Researcher: How does a small helical protein grip a surface that mixes positive charges and polar amides with exposed oily side chains? That is the problem at this site on a ribonuclease HI family protein from an Elusimicrobiota bacterium.

The target sequence is MKLTIYIDGACRFNPGPAGIGVWIIGDEGRTIAEISEYIGEATNNVAEWGAYLRALKEALALGAGEAVIFTDSKLLAEQVRGTFKVRDPRLQGFWREAKRLEPKFTRMTLTHIPRENNKRADALSKKAVEGRPRQSEKPAAEAP

The starting minibinder is NPYRELVGLPGKESGALHAVVDRKGDTEALSELIRRARRITPDPRLILAALRRVAIQDGFDDAEIAKVLRAARRLLRQ

Modelled complex:
């Protein structure tokens, strides 16, 4: 099964209230899932990585062998590729988890796209920031 | 508050600082970020303070921060 996935992170301030958006599309262009989740206080980069990690987990839970993932974050794309360093300790935790999950796909790609081509995921991430915290939400890890 | 806006400005563009350090002093993205920052404030000291704050948040060490700020100062003189 192949999934097409758009991801986005948002935060009100940097750092501040943060959210993730994940839009999952199936083989026939059907929306399979839309995720809008508040993640507590975070930087923008933590939110972008959080969206990426959530997309990997959801795709595997759906039984995907192939995932084509799009982001409007150049930094995320370059850090996943290994051309930019991951320095922040919270991000290093996310990086390690991503590297555990990525090999479980037969094929997985993360591609940087223009922001105007990521509107649905952007709306989902911003909705999460603007919504009230829910009982089941987990806060972001504390900043140092 | 112009400082708060400046710290938020990198957002999805925060790769500008990383390019300076990880891509052998590539300042193209930083130059664009600075042009955007100047629309928020003309004060170069406030822009530099915000860039330092963002670099600290991204986990840059002192030498890396100094490299980013040297490049930014050079661009701000223009």
């Amino acid at each position: 099964m192949k999934l097409t996935i758009y991801i986005d992170g948002a935060c009100r301030f940097n750092p501040g209230p943060a959210g993730i958006g994940v839009w999952i599309i199936g083989d026939e262009g059907r929306t399979i899932a839309e995720i809008s989740e508040y993640i507590g206080e975070a930087t923008n980069n933590v939110a972008e990585w959080g969206a990426y990690l959530r997309a990997l987990k959801e795709a595997l839970a759906l039984g995907a062998g192939e995932a084509v993932i799009f982001t409007d974050s150049k930094l995320l794309a370059e850090q996943v590729r290994g051309t930019f360093k991951v320095r922040d300790p919270r991000l290093q935790g996310f990086w390690r988890e991503a590297k555990r999950l990525e090999p479980k796909f037969t094929r997985m790609t993360l591609t940087h796209i223009p922001r105007e081509n990521n509107k649905r995921a952007d709306a989902l991430s911003k909705k999460a920031v603007e919504g009230r915290p829910r009982q089941s939400e987990k806060p972001a890890a504390e900043a140092p | 508050n112009p400082y708060r806006e400046l710290v938020g400005l990198p957002g999805k563009e925060s790769g500008a600082l990383h390019a300076v350090v990880d891509r052998k002093g590539d300042t193209e993205a930083l130059s664009e970020l600075i042009r955007r920052a100047r629309r928020i404030t003309p004060d170069p000291r406030l822009i530099l303070a915000a860039l330092r704050r963002v670099a600290i948040q991204d986990g840059f060490d002192d030498a890396e921060i100094a490299k980013v700020l040297r490049a930014a100062r050079r661009l701000l003189r223009q």

Modeller: All structures and binding effects here are computed, with nothing measured. The binder's first helix runs past target Phe13, Asn14, Asn45, Leu75 and Phe84, while its third and fourth helices and a loop add contacts at target Asn45 and Arg87.

Researcher: What does the first round, V21I/D62A, do?

Modeller: It is predicted to strengthen binding, and becomes the parent sequence. Binder position 21, in helix 1, only grazes target Arg87 with either side chain, and position 62, in helix 4, has no lasting target contact. The contacts don't explain the gain.

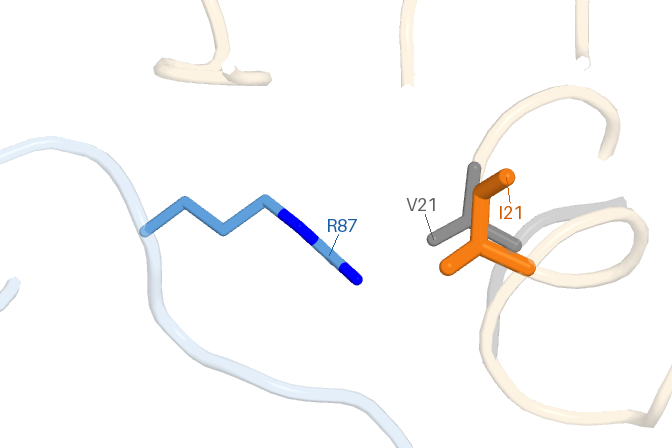
V21I beside target Arg87, with the old side chain gray, the new one orange and the target blue. These views use one predicted model apiece and draw its polar contacts as dashes; the text counts only contacts that most of the models share.

Researcher: And G15D/L30F/R36S?

Modeller: Predicted affinity falls sharply. Binder Gly15 hardly reaches target Leu75 and Phe84, whereas aspartate hydrogen-bonds to the Leu75 backbone. In helix 2, position 30 stays off the target and Ser36 removes a like charge near target Arg115. However, binder Val7 and Ser14 lose their hydrogen bonds to target Asn14 and Asn45. No single mutation can be blamed.

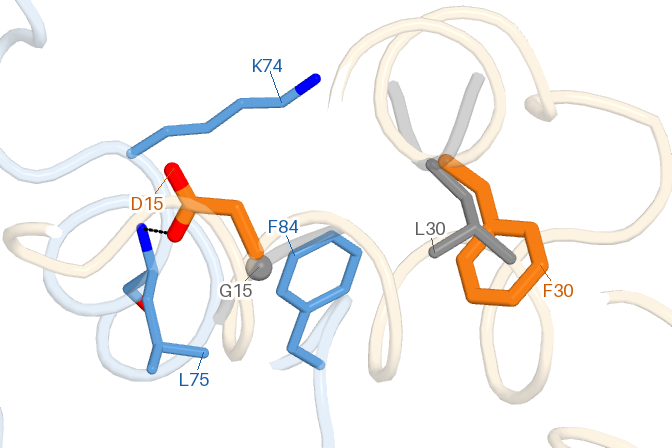
G15D/L30F, with target Lys74, Leu75 and Phe84.

Researcher: What about H18Y/R23G, both in helix 1?

Modeller: Predicted affinity is about unchanged, so the parent stays. Tyrosine keeps His18's packing on target Leu75 and Phe84 but loses its hydrogen bond to Arg87. Glycine gives up Arg23's salt bridge to target Glu78 and most of its Phe84 contact. Binder Ser14 and Asp58 also release target Asn45, while binder Gln57 gains packing on Thr43. These losses may be affordable, or offset.

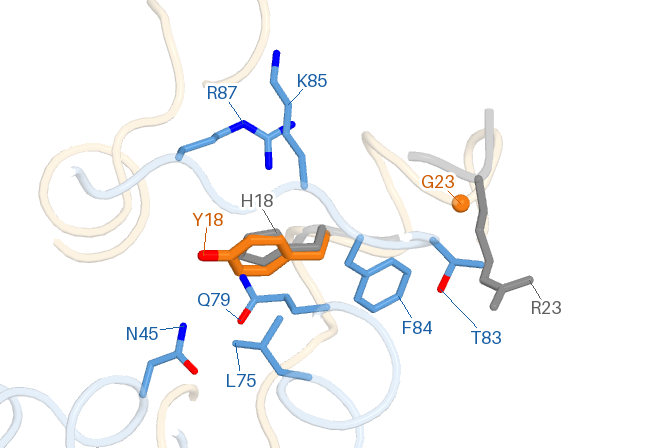
H18Y/R23G, with target Leu75, Phe84 and Arg87.

Researcher: How does P10T fare?

Modeller: It comes out ahead in the prediction and is carried forward. Neither residue holds the target, and binder Val7 even loses its backbone hydrogen bond to target Asn14. Replacing proline may relax helix 1, but that is an inference.

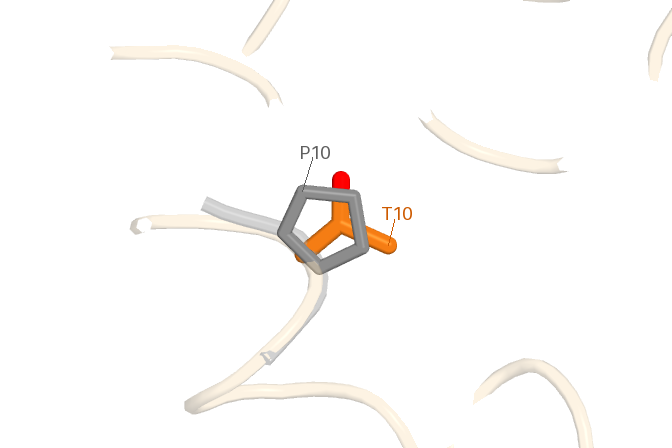
P10T, with no target residue near enough to draw.

Researcher: What happens with D22M?

Modeller: It is predicted to weaken binding greatly. Binder Asp22, in helix 1, packs on target Phe84, hydrogen-bonds to the Lys85 backbone and forms a salt bridge with Arg87. Methionine offers only packing, on Phe84 and Lys85, and binder His18 loses its bond to Arg87 too. The carboxylate probably anchors this polar network.

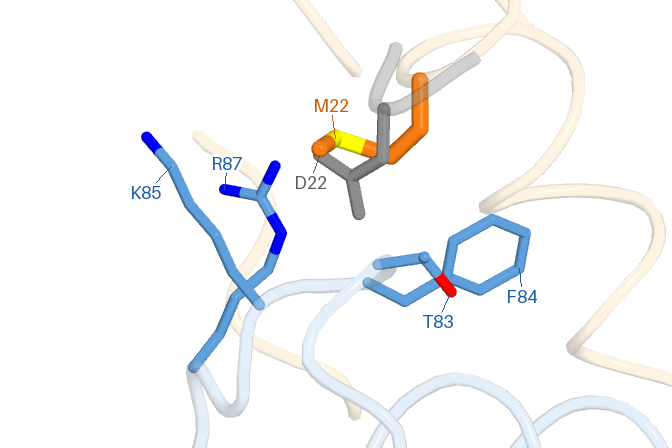
D22M, with target Phe84, Lys85 and Arg87.

Researcher: And H18W?

Modeller: It comes out far behind in the prediction. Tryptophan still packs on target Leu75 and Phe84, but trades the Arg87 hydrogen bond for one to the Lys85 backbone, and binder Gln57 loses its bond to target Asn14. The tyrosine variant also lacked the Arg87 bond, so the bulky double ring is the likelier problem.

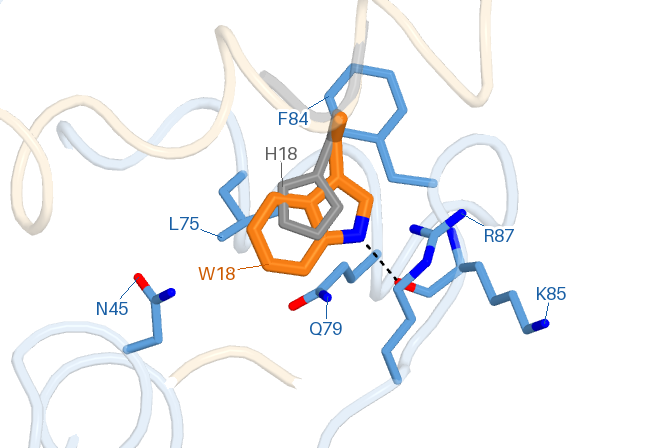
H18W, with target Leu75, Phe84, Lys85 and Arg87.

Researcher: What does D58F do in helix 3?

Modeller: Predicted affinity drops steeply. Binder Asp58 hydrogen-bonds to target Asn45, whereas phenylalanine just rests against Thr43 and Asn45. Binder Ser14, His18 and Gln57 all lose hydrogen bonds as well, suggesting that the ring disturbs a closely fitted polar patch.

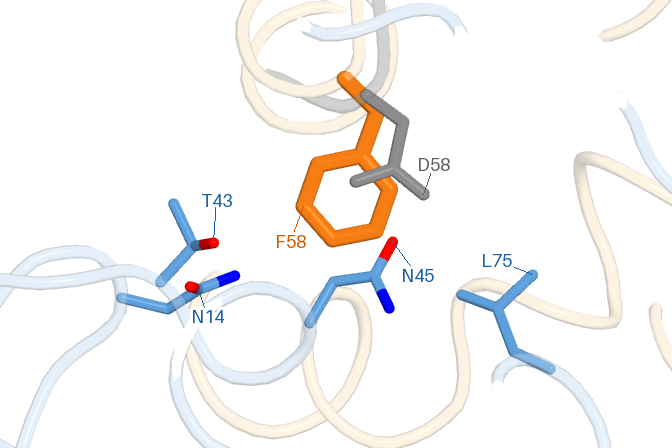
D58F, with target Asn14, Thr43 and Asn45.

Researcher: How about A19L?

Modeller: Predicted affinity decreases a great deal. Binder Ala19, in helix 1, just brushes target Phe84. Leucine packs against that ring, but binder Arg23 no longer does. Although leucine suits an aromatic partner chemically, there may be too little room here.

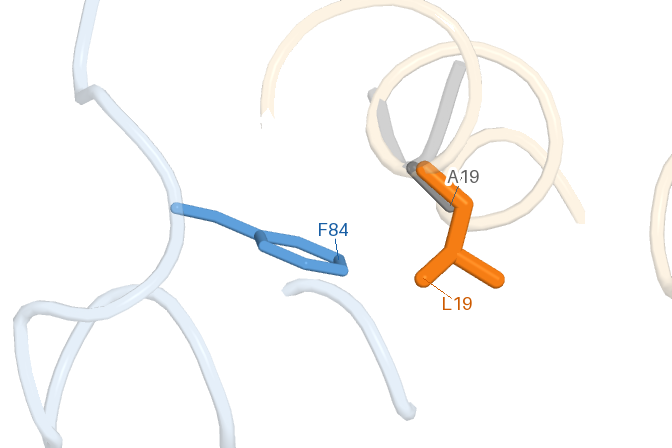
A19L beside target Phe84.

Researcher: And G8N?

Modeller: It comes out level in the prediction and isn't kept. Binder Gly8, in helix 1, has no stable contact, while asparagine packs on target Phe13 and hydrogen-bonds to the Asn14 backbone. Those additions bring no clear benefit on their own.

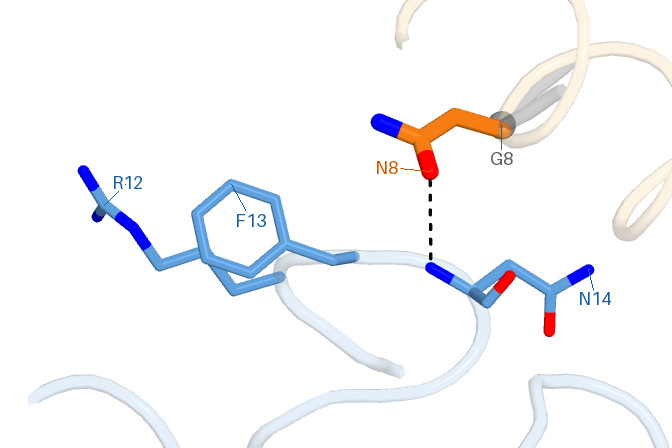
G8N, with target Arg12, Phe13 and Asn14.

Researcher: What comes of R4M/D58Y?

Modeller: The pair is predicted to weaken binding severely. Binder Met4 packs on target Phe13 as arginine did. Tyr58 lies against target Thr43, Asn45 and Leu75 and bonds to the Asn45 backbone, and binder Gln57 gains contacts. Yet the Ser14 and His18 hydrogen bonds vanish, as with D58F. That points toward the ring at 58, though R4M may contribute.

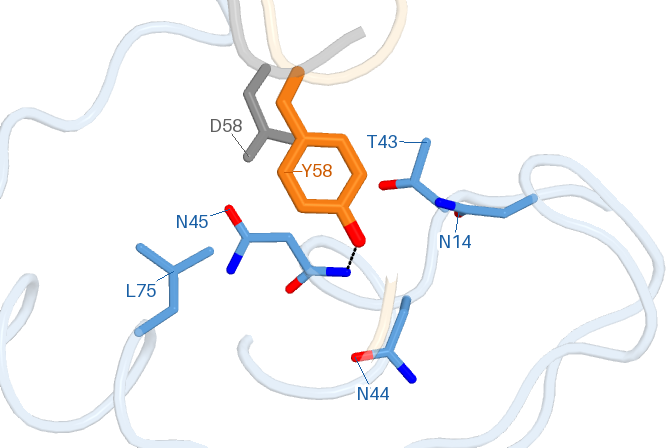
D58Y, with target Thr43, Asn45 and Leu75.

Researcher: And R53Y, in helix 3?

Modeller: Predicted affinity holds steady, leaving the parent in place. Both side chains only skim target Asn14 and Pro15, so their chemistry probably matters little here. Binder Gln57 gains packing on target Thr43 without evident benefit.

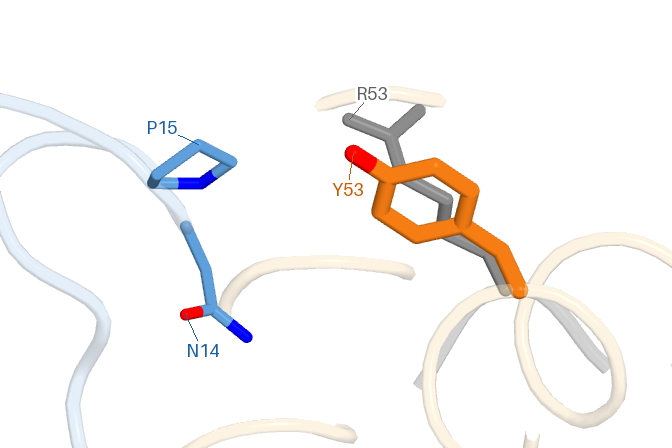
R53Y, with target Asn14 and Pro15.

Researcher: What does A19M give?

Modeller: Predicted affinity decreases, though less than with leucine. Methionine packs on target Phe84, which alanine scarcely reaches, and binder Lys12 gains contact with target Asn44. A flexible chain may ease the crowding, but alanine still seems the better fit.

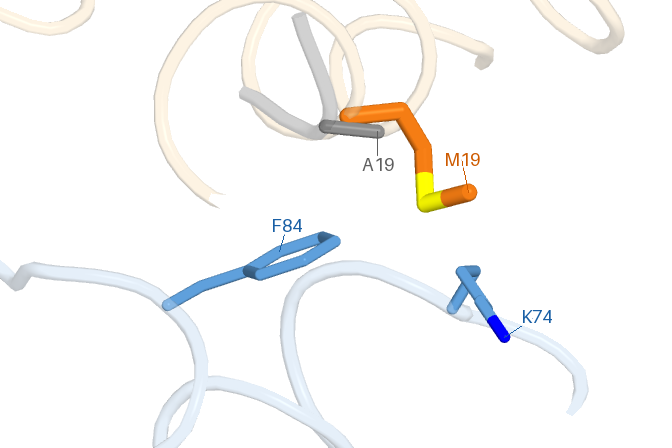
A19M, with target Lys74 and Phe84.

Researcher: How does G8N/G15D/L46I do?

Modeller: Predicted affinity rises, making this the new parent sequence. Binder Asn8 again engages target Phe13 and Asn14. Asp15 packs on target Lys74 and Leu75, where its negative charge may suit the lysine. Ile46, in helix 3, stays off the target, and binder Lys12 gains a backbone hydrogen bond to target Arg115. The gain belongs to the combination: G8N alone was neutral, and G15D earlier appeared in a losing set.

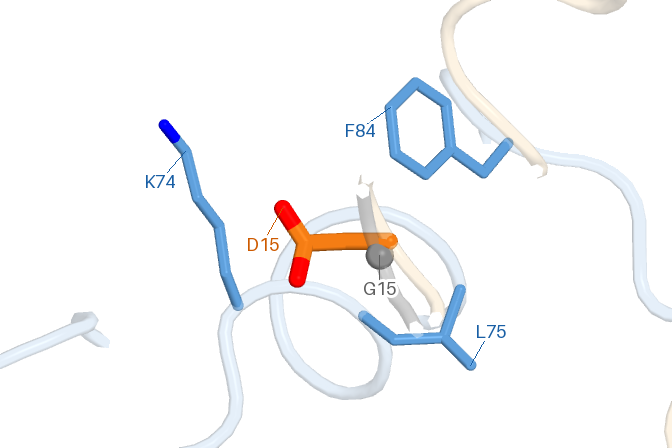
G15D, with target Lys74, Leu75 and Phe84.

Researcher: What about S14T/E64K?

Modeller: It comes out behind in the prediction. Binder Thr14 keeps serine's hydrogen bond to target Asn45 and adds packing on Leu75. In helix 4, Lys64 replaces glutamate's salt bridge to target Arg87 with a like charge. Repulsion is a plausible cause, though threonine isn't cleared.

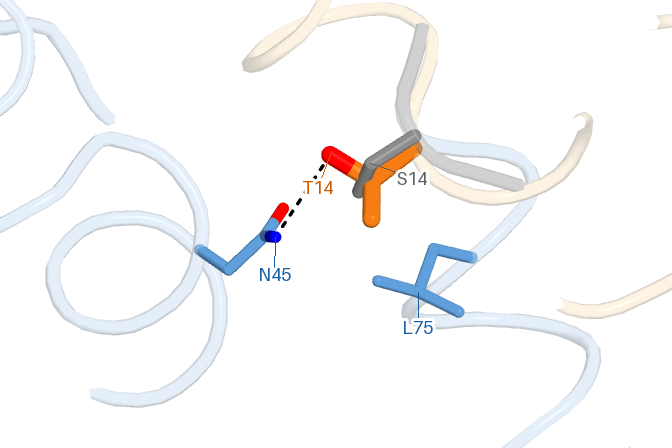
S14T, with target Asn45 and Leu75.

Researcher: And D15E/A19L/E64L?

Modeller: Predicted affinity falls a long way. Binder Glu15 packs much as aspartate did, Leu19 presses on target Phe84, and Leu64 touches target Arg87 without a salt bridge. Binder Lys12 and Glu13 lose their bonds to target Arg115, and His18 its bond to Arg87. A19L was costly alone, so it may account for much of this.

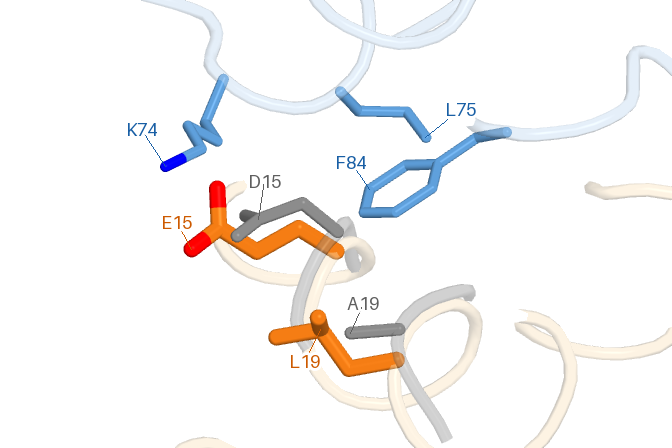
D15E/A19L, with target Lys74, Leu75 and Phe84.

Researcher: What does E64D do?

Modeller: Predicted affinity hardly moves, and glutamate stays. The shorter aspartate loses the salt bridge and only grazes target Arg87. That bridge therefore seems dispensable, at least while the position remains acidic.

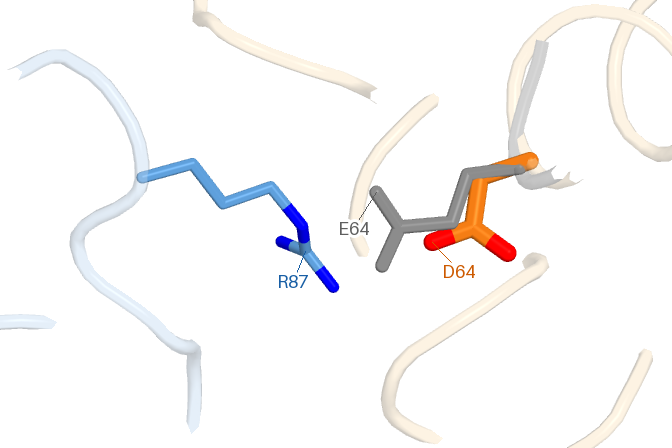
E64D beside target Arg87.

Researcher: And F60K?

Modeller: It is predicted to weaken binding substantially. Binder Phe60, in a loop, packs on target Arg87, and aromatic rings make good partners for arginine. Lysine replaces that packing with a nearby positive charge, and binder His18 loses its Arg87 hydrogen bond. Lost packing and repulsion probably both matter.

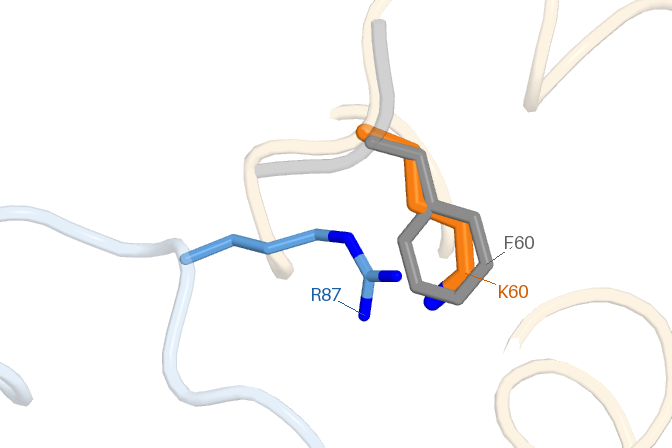
F60K beside target Arg87.

Researcher: Which design is best overall?

Modeller: The one carrying G8N/P10T/G15D/V21I/L46I/D62A. It comes out far ahead of the start in the prediction, with a confidently modelled interface.

Its sequence is NPYRELVNLTGKESDALHAVIDRKGDTEALSELIRRARRITPDPRIILAALRRVAIQDGFDAAEIAKVLRAARRLLRQ

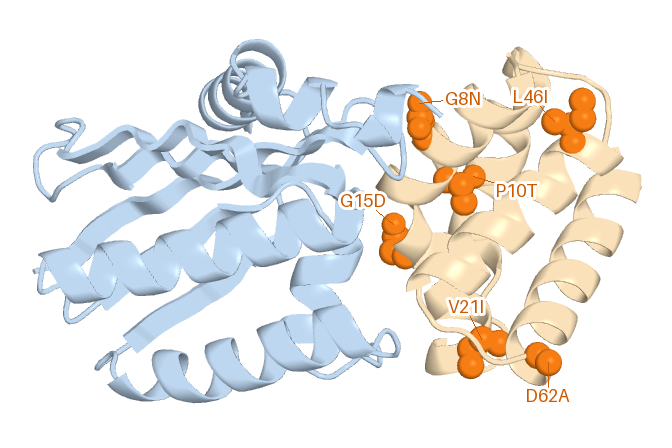
The final complex, with the target pale blue, the binder pale orange and the changed side chains as orange spheres.

Researcher: So what does this target want from a binder?

Modeller: The predictions favor surrounding target Arg87 with an acid at binder position 22, an aromatic ring at 60 and probably an acid at 64. Target Leu75 and Phe84 suit a modest ring such as histidine at 18, with small alanine at 19. Target Asn45 suits compact polar partners, binder Ser14 and Asp58. Binder Val7, Asn8 and Gln57 meet target Asn14, Asp15 lies against Lys74, and Lys12 and Glu13 hold Arg115, though their individual worth is less certain. Changes with little direct contact, such as P10T, can also raise predicted affinity.

The predictions disfavor positive charge near target Arg87, methionine in place of binder Asp22, tryptophan at 18, larger side chains at 19 and aromatic rings at 58. Extra hydrophobic contact repeatedly fails to pay where it appears to crowd the interface or displace polar bonds.